A phenylalanine on one of the target's helices sat at the heart of this binding site, with hydrophobic side chains from the binder gathered around its ring. The target was a death-on-curing family toxin from a type II toxin-antitoxin system of Roseobacteraceae, and the binder was an 89-residue miniprotein. All structures and binding outcomes described here were computed, and none was measured.

Target sequence: MPYSLPEDFTEVYFLGEEDVVSIHDNFALKTGGRPGMLKKDDLLSAIGRPEQAALYDENADLILIAAYYWHGISTSHGFVDGNKRTGLLAGIVFLGLNDVGFNMPENEPGEMVNGWMERGEFTLERLDAYLREHCFVMDQEQA

Starting binder: SLFKNMSEEERRRLKRRLYEMFTDEEKELAEEIADEIDEKIEEKGDGTVTKEDFLELFDSHGDEFEDFSELQVLAIPLFIELHAQLALQ

Backbone model:
């Protein structure tokens, strides 16, 4: 229950296309990769799913929604490069906007994600479980 | 601009939330770069400080990211961009 959605969904800060493109263009490529969008419609579908999950998935909470951003963007092929980095960072930005902190791992998350993908384990369920293990509720200083 | 639908108060909140996610070492780096941005803004004033100036400051600390995870390296630049946006207002 610590990650429950508010009854008024207008209190949840969802990410839009411009937010995700900004994350990609300005941050996900800092460690390398080529700029550019490849499959815009697939990216837009991935960005729309978290908000749909909040409306229609009775199990949705802030963690599951973040997992939807991470998984959907990572697998969308929406950008030429940086889809996985963008997906994870989008999930973390969503969580932070909604007062959920994420304990940054010391290990390389790219190796972990690549391993999951090679084994068919990069799934919404795996990402949800991982985030639940590493997240914490943050205090609101101005609320 | 970055997160154009985000109010100034929401940008401050995200900046603080990102900072609270950092380890002590990451906090020190983020604060150091943020202080350098503040100094550059004072030196040049509004209208003369560019995005390239901020990128140069960030790139000058490249060696300090060597021991951080890929995620940490991405999240600190987001914090820095939010700091710069708020400082220029």
């Amino acid at each position: 229950m610590p990650y429950s959605l508010p009854e008024d969904f207008t209190e949840v800060y969802f990410l839009g296309e411009e937010d995700v493109v900004s994350i990609h263009d300005n941050f996900a490529l800092k460690t390398g990769g080529r700029p550019g969008m490849l499959k815009k419609d697939d990216l837009l579908s991935a960005i729309g799913r978290p908000e749909q999950a909040a409306l229609y998935d009775e199990n949705a909470d802030l963690i599951l929604i973040a997992a939807y951003y991470w998984h959907g963007i990572s697998t969308s092929h929406g950008f030429v490069d940086g889809n996985k980095r963008t997906g994870l960072l989008a999930g973390i930005v969503f969580l932070g906007l909604n007062d959920v902190g994420f304990n940054m791992p010391e290990n390389e998350p790219g190796e972990m994600v690549n391993g999951w993908m090679e084994r068919g384990e990069f799934t919404l369920e795996r990402l949800d479980a991982y985030l639940r293990e590493h997240c914490f509720v943050m205090d609101q200083e101005q609320a | 601009s970055l997160f154009k639908n985000m109010s100034e108060e929401e940008r401050r909140r995200l900046k603080r939330r990102l900072y609270e996610m950092f380890t002590d070492e990451e906090k020190e780096l983020a604060e150091e770069i943020a202080d350098e941005i503040d100094e550059k803004i004072e030196e040049k004033g509004d209208g003369t400080v560019t995005k390239e100036d901020f990128l140069e400051l960030f790139d000058s600390h490249g060696d300090e990211f060597e021991d951080f995870s890929e995620l940490q390296v991405l999240a600190i630049p987001l914090f820095i961009e939010l700091h710069a946006q708020l400082a220029l207002q």

That phenylalanine was the target's F27, touched by binder residues L2, P77, L78 and E81. The binder's fourth helix also laid L71 and L74 against a surface that included the target's R85, L88, I92 and M104, while its first helix ran past the target's V93, L97 and M138. Each candidate below was made from the best design so far and compared with it.

The first candidate combined E20→Q, L55→E and A75→L. The prediction was a large gain in affinity, and all three changes were kept. In the fourth helix, A75 had only grazed the target's M104, whereas leucine reached L89, I92 and M104. Filling this hydrophobic space is the likeliest explanation, although the change was not tested alone. Q20, in the first helix, lay against the target's M138 as glutamate had, and position 55, in the third, gave up a marginal contact with K30.

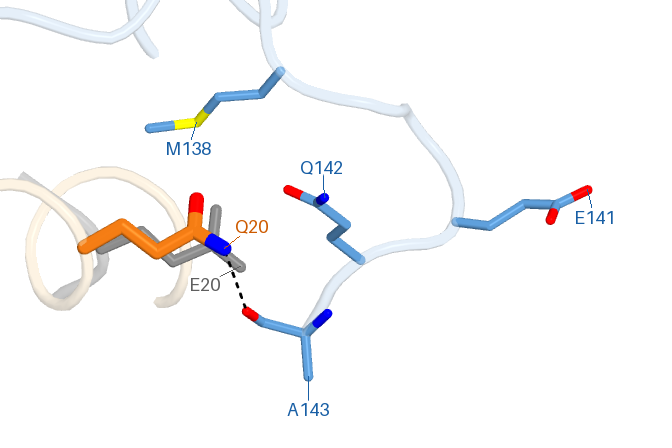
E20→Q beside the target's M138, E141, Q142 and A143, with the old side chain gray, the new one orange and target residues blue. Throughout, dashed lines are the polar contacts of just the one model drawn; the discussion ignores those that don't recur across predictions.

With L14→Q, S69→N and L74→F, predicted binding dropped steeply, and the candidate was discarded. It could not be placed reliably on the target. L14, in the first helix, had rested on the target's V93, G96 and L97, and L74 had fitted among A28, T31, R85 and L89. A polar amide may have suited the first site poorly, or a rigid ring may have crowded the second. The loop residue S69 had hardly met the target.

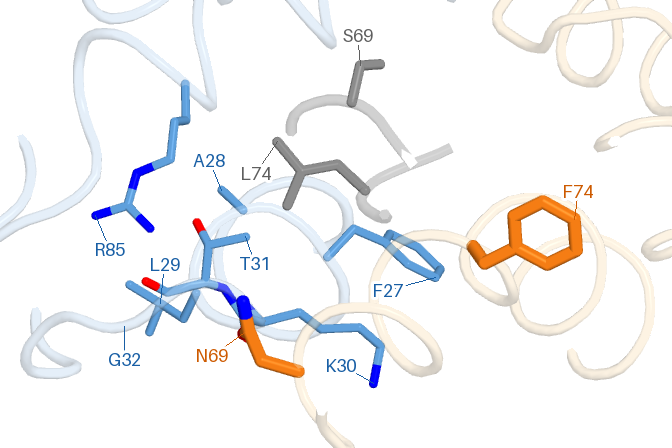
L74→F and S69→N, laid onto the earlier design's pose, near the target's F27, T31 and R85.

Grafting L2→I and L71→S onto the best design so far loosened its modelled grip, and the pair was dropped. L71 had touched the target's I92, F102 and M104, but serine retained only M104. I2, in the N-terminal loop, still lay on N26 and F27. The small, polar serine was the stronger suspect, since it probably left a hydrophobic patch uncovered.

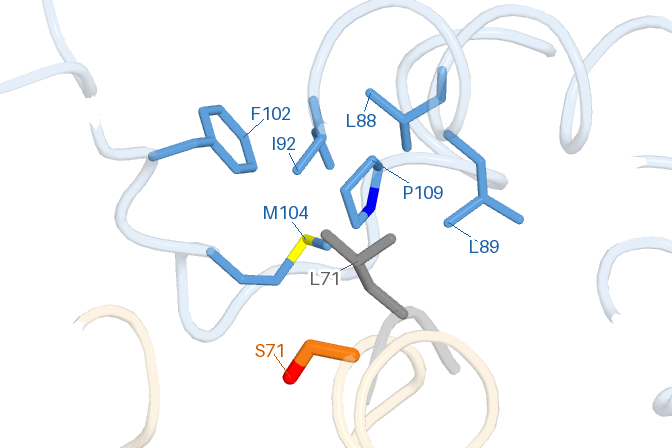
L71→S among the target's L88, I92, F102 and M104.

Under F3→M, R16→K and Q20→W, the computed interface became much weaker, and none was retained. No dependable complex emerged to show why. F3 had spread across the target's D19, S22, I23 and F27, a surface that flexible methionine might cover less well. In the first helix, R16 had met the target's Q142 and A143, and Q20 its M138, where tryptophan may have been too bulky.

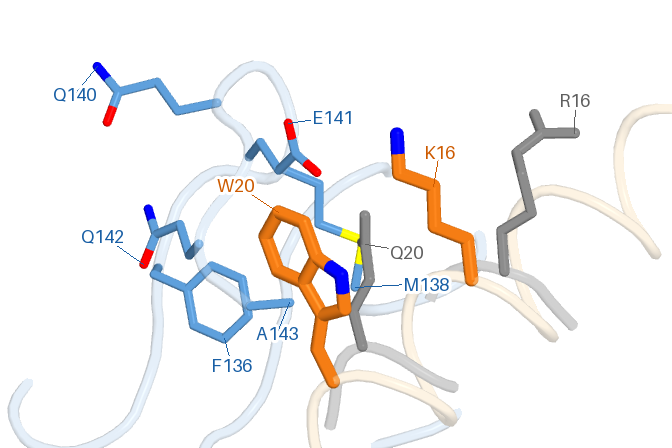
Q20→W and R16→K near the target's M138, Q142 and A143.

After L2→I and E81→V, the expected affinity was higher, and both changes were carried forward. Both positions still touched the target's F27, but the fourth helix now offered the ring a hydrophobic valine in place of a charged glutamate, plausibly a better match. The backbone of binder F3 also gained a hydrogen bond to the target's S22. Because L2→I appeared here too, the third candidate's loss pointed more firmly to L71→S.

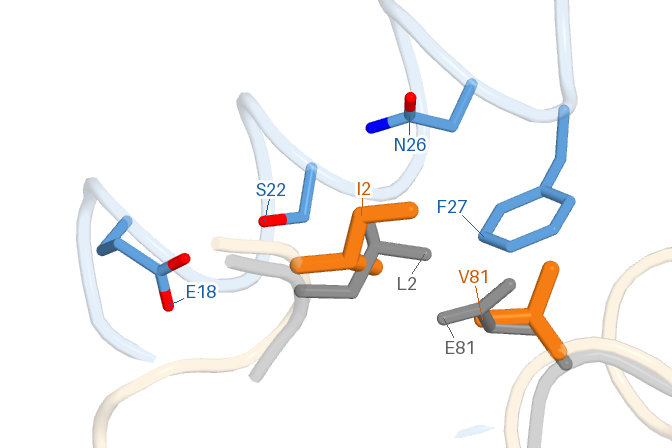
L2→I and E81→V with the target's S22, N26 and F27.

The model indicated that L78→M strengthened the interface, and it was adopted. Leucine at this fourth-helix position had touched the target's F27, while methionine touched both F27 and V93. As the only change, it could be credited with the gain, probably because its longer, unbranched chain bridged the two hydrophobic residues.

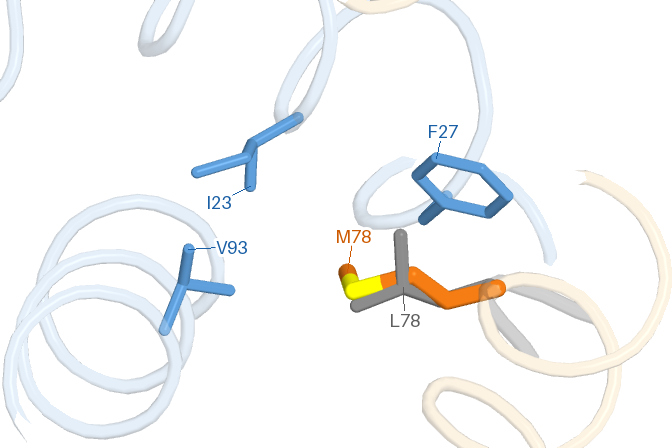
L78→M beside the target's I23, F27 and V93.

For L14→P with L74→A, the forecast was a heavy loss in affinity, and the candidate was set aside. Its position on the target was uncertain. Proline lacks a backbone amide hydrogen and could have distorted the first helix where it met the target's V93 and L97. Alanine would have been too short to replace L74 against R85 and L89. Either might have been enough.

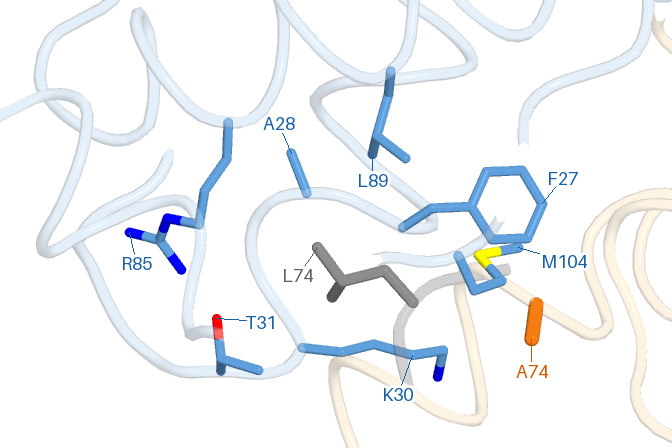
L74→A, laid onto the earlier design's pose, near the target's A28, T31, R85 and L89.

Given D38→L, Q72→E and H83→M, predicted binding rose, and all three were kept. The contacts at these positions did not explain the gain. Residue 38, in the second helix, and residue 83, in the fourth, had no lasting contact with the target before or after, and E72 lay against M104 as glutamine had. Elsewhere, binder R16 gained a salt bridge to the target's D99, so the effect may have been indirect.

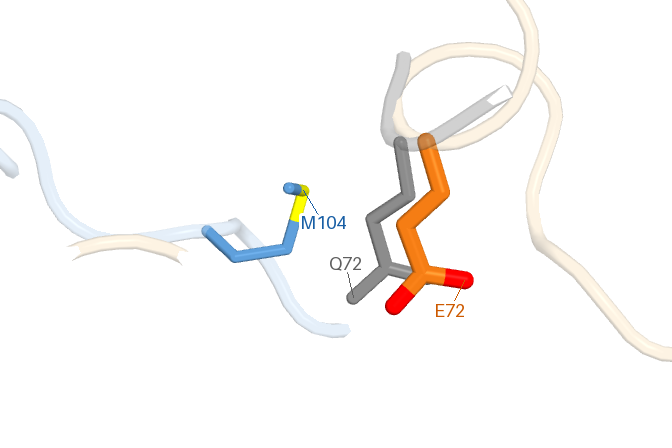
Q72→E next to the target's M104.

Introducing L71→S and L74→D greatly loosened the modelled grip, and both were rejected. No credible binding arrangement was found. L71 had covered the target's I92, M104, P105 and P109, and L74 its A28, T31, R85 and L89. Shortening both leucines to polar residues probably stripped the fourth helix of much of its hydrophobic footing, and the target's positive R85 evidently did not make aspartate an adequate replacement in this pair.

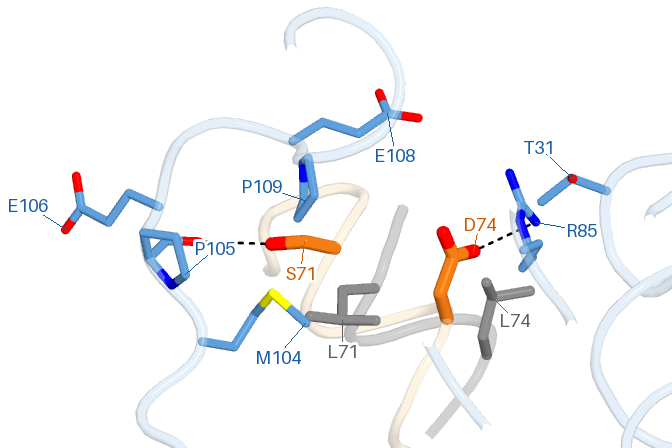
L71→S and L74→D near the target's T31, R85, M104 and P109.

Under R17→A and P77→M, the computed interface became stronger, and this candidate became the best design so far. In the first helix, R17 had formed a salt bridge and a hydrogen bond with the target's D99. Alanine simply rested on G96 and M138, while binder R13 took up a salt bridge to D99. M77 touched the target's F27 and K30, as proline had, but may have made the fourth helix more regular and covered the ring better. The contributions of the two changes could not be separated.

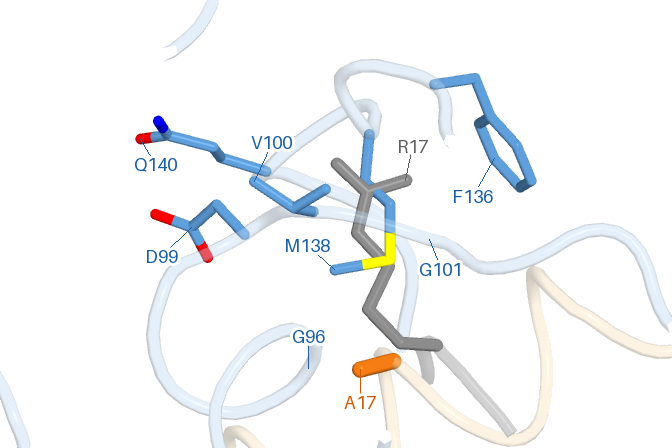
R17→A near the target's G96, D99 and M138.

After S69→G, the expected affinity was about the same, so serine stayed. This loop residue had only skimmed the target's P105, E106 and E108, and glycine still skimmed E108. The serine side chain apparently contributed little.

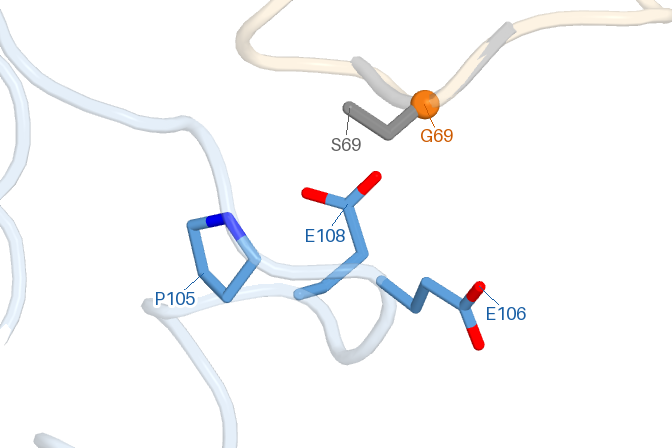
S69→G beside the target's P105, E106 and E108.

According to the model, I2→S with R13→Q weakened the interface severely, and neither was kept. S2 formed a hydrogen bond to the target's N26 but no longer covered F27. In the first helix, Q13 exchanged the salt bridge to the target's D99 for a neutral hydrogen bond and lost contact with the target's Y13. New hydrogen bonds seemingly did not repay the lost hydrophobic contact, the lost charge pair, or both.

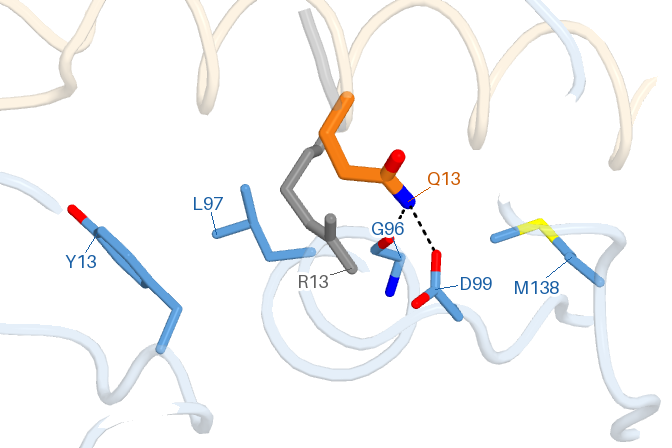
R13→Q near the target's Y13, G96, L97 and D99.

The prediction for I2→F with E72→N was no real difference in affinity, and the best design so far stood. F2 lay on the target's N26 and F27 just as isoleucine had, and N72 still met M104. Position 2 appeared to accept either an aromatic or an aliphatic side chain.

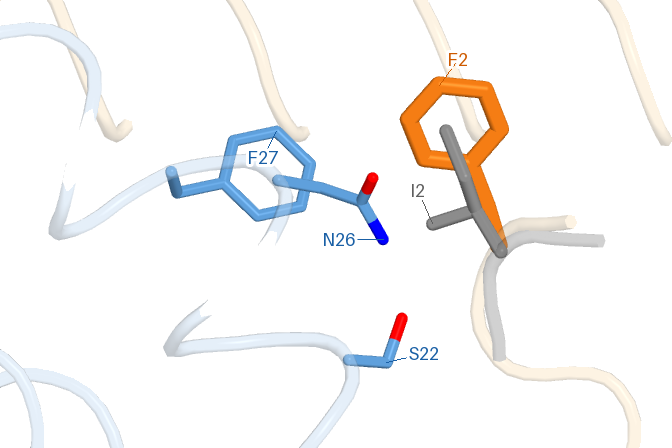
I2→F with the target's S22, N26 and F27.

With E72→R alone, predicted binding stayed level, and glutamate was retained. Arginine kept the contact with the target's M104 and added hydrogen bonds to the backbone of M104 and P105, while binder Q20 lost one to D139. Since even a charge reversal mattered so little, position 72 seemed to have no strong preference among the polar residues tried.

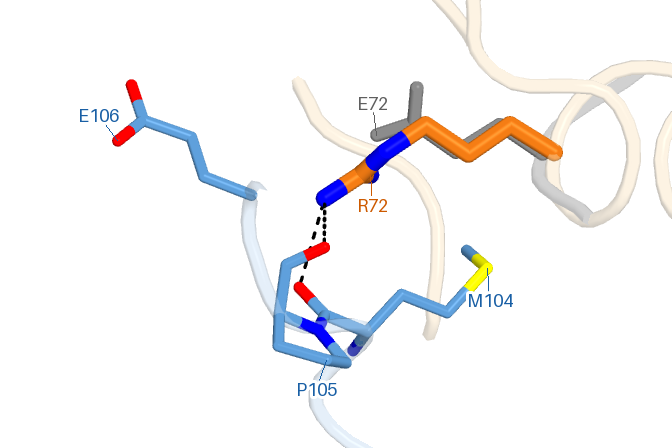
E72→R beside the target's M104, P105 and E106.

Adding E26→A, L74→Q and V81→F left the modelled grip essentially unchanged, so they were not adopted. Q74 formed hydrogen bonds to the target's R85 and the backbone of F27, and lay against R85 and L89. Position 74 therefore did not strictly need a hydrophobic residue. Glutamine is close to leucine in size and may have fitted where the phenylalanine, alanine and aspartate of earlier candidates did not. F81 remained on the target's F27, and binder position 26, in the second helix, lost only a faint contact with M104.

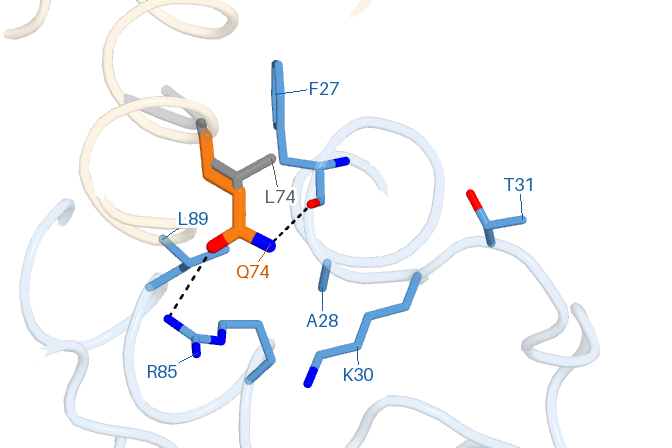
L74→Q among the target's F27, K30, R85 and L89.

Under I2→F and A17→G, the computed interface was neither stronger nor weaker, and the pair was not carried forward. F2 again covered the target's N26 and F27. Glycine all but lost the contacts of A17 with the target's G96 and M138, although binder M21 now reached M138. Position 17 apparently needed little side chain in this setting.

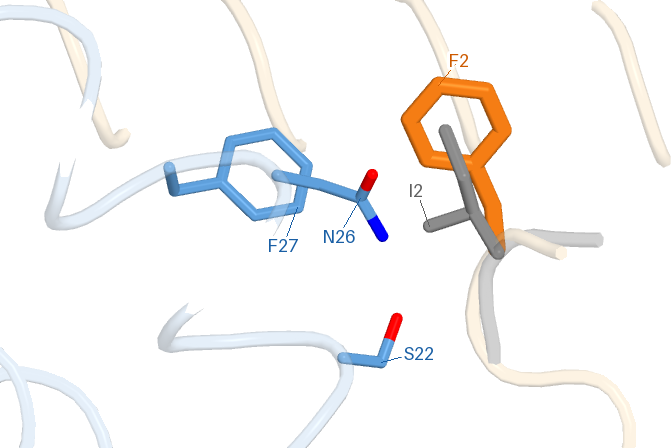
I2→F near the target's S22, N26 and F27.

The best design overall was the tenth candidate, which had a confidently modelled interface and was predicted to bind far better than the starting binder. It carried L2→I, R17→A, E20→Q, D38→L, L55→E, Q72→E, A75→L, P77→M, L78→M, E81→V and H83→M.

Final binder: SIFKNMSEEERRRLKRALYQMFTDEEKELAEEIADEILEKIEEKGDGTVTKEDFEELFDSHGDEFEDFSELEVLLIMMFIVLMAQLALQ

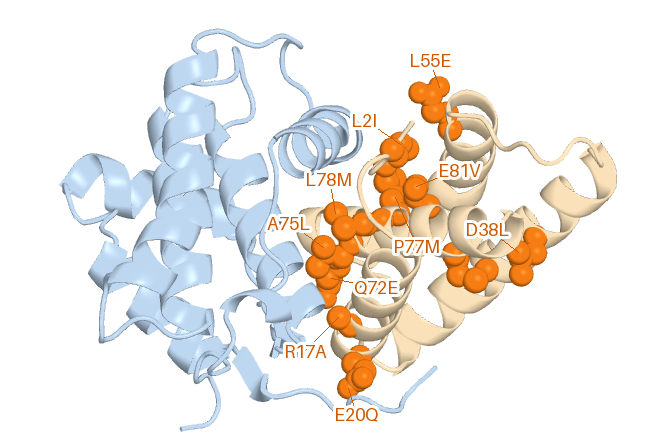
The whole final complex, with the target pale blue, the binder pale orange and side chains that differ from the start shown as orange spheres.

Taken together, the predictions favored a hydrophobic enclosure for the target's F27. In the binder, this meant isoleucine or phenylalanine at position 2, phenylalanine at 3, methionine at 77 and 78, and valine or phenylalanine at 81, with the clearest evidence for M78 reaching on to the target's V93. They also favored leucines at 71 and 75 over the target's hydrophobic patch around I92, and a medium-sized, uncharged residue at 74 beside its R85. In the first helix, the preferred designs held L14 against the target's V93 and R13 paired with its D99, while position 17 could be small. Binder positions 69 and 72 offered room for variation.

The predictions disfavored candidates with serine at 2 or 71, glutamine at 13, glutamine or proline at 14, or a much smaller, bulkier or charged residue at 74, as well as the one combining methionine at 3, lysine at 16 and tryptophan at 20. These changes all came in combinations, so their individual costs remained uncertain. On the whole, covering the target's hydrophobic surface was more promising for predicted affinity than adding hydrogen bonds at its edge.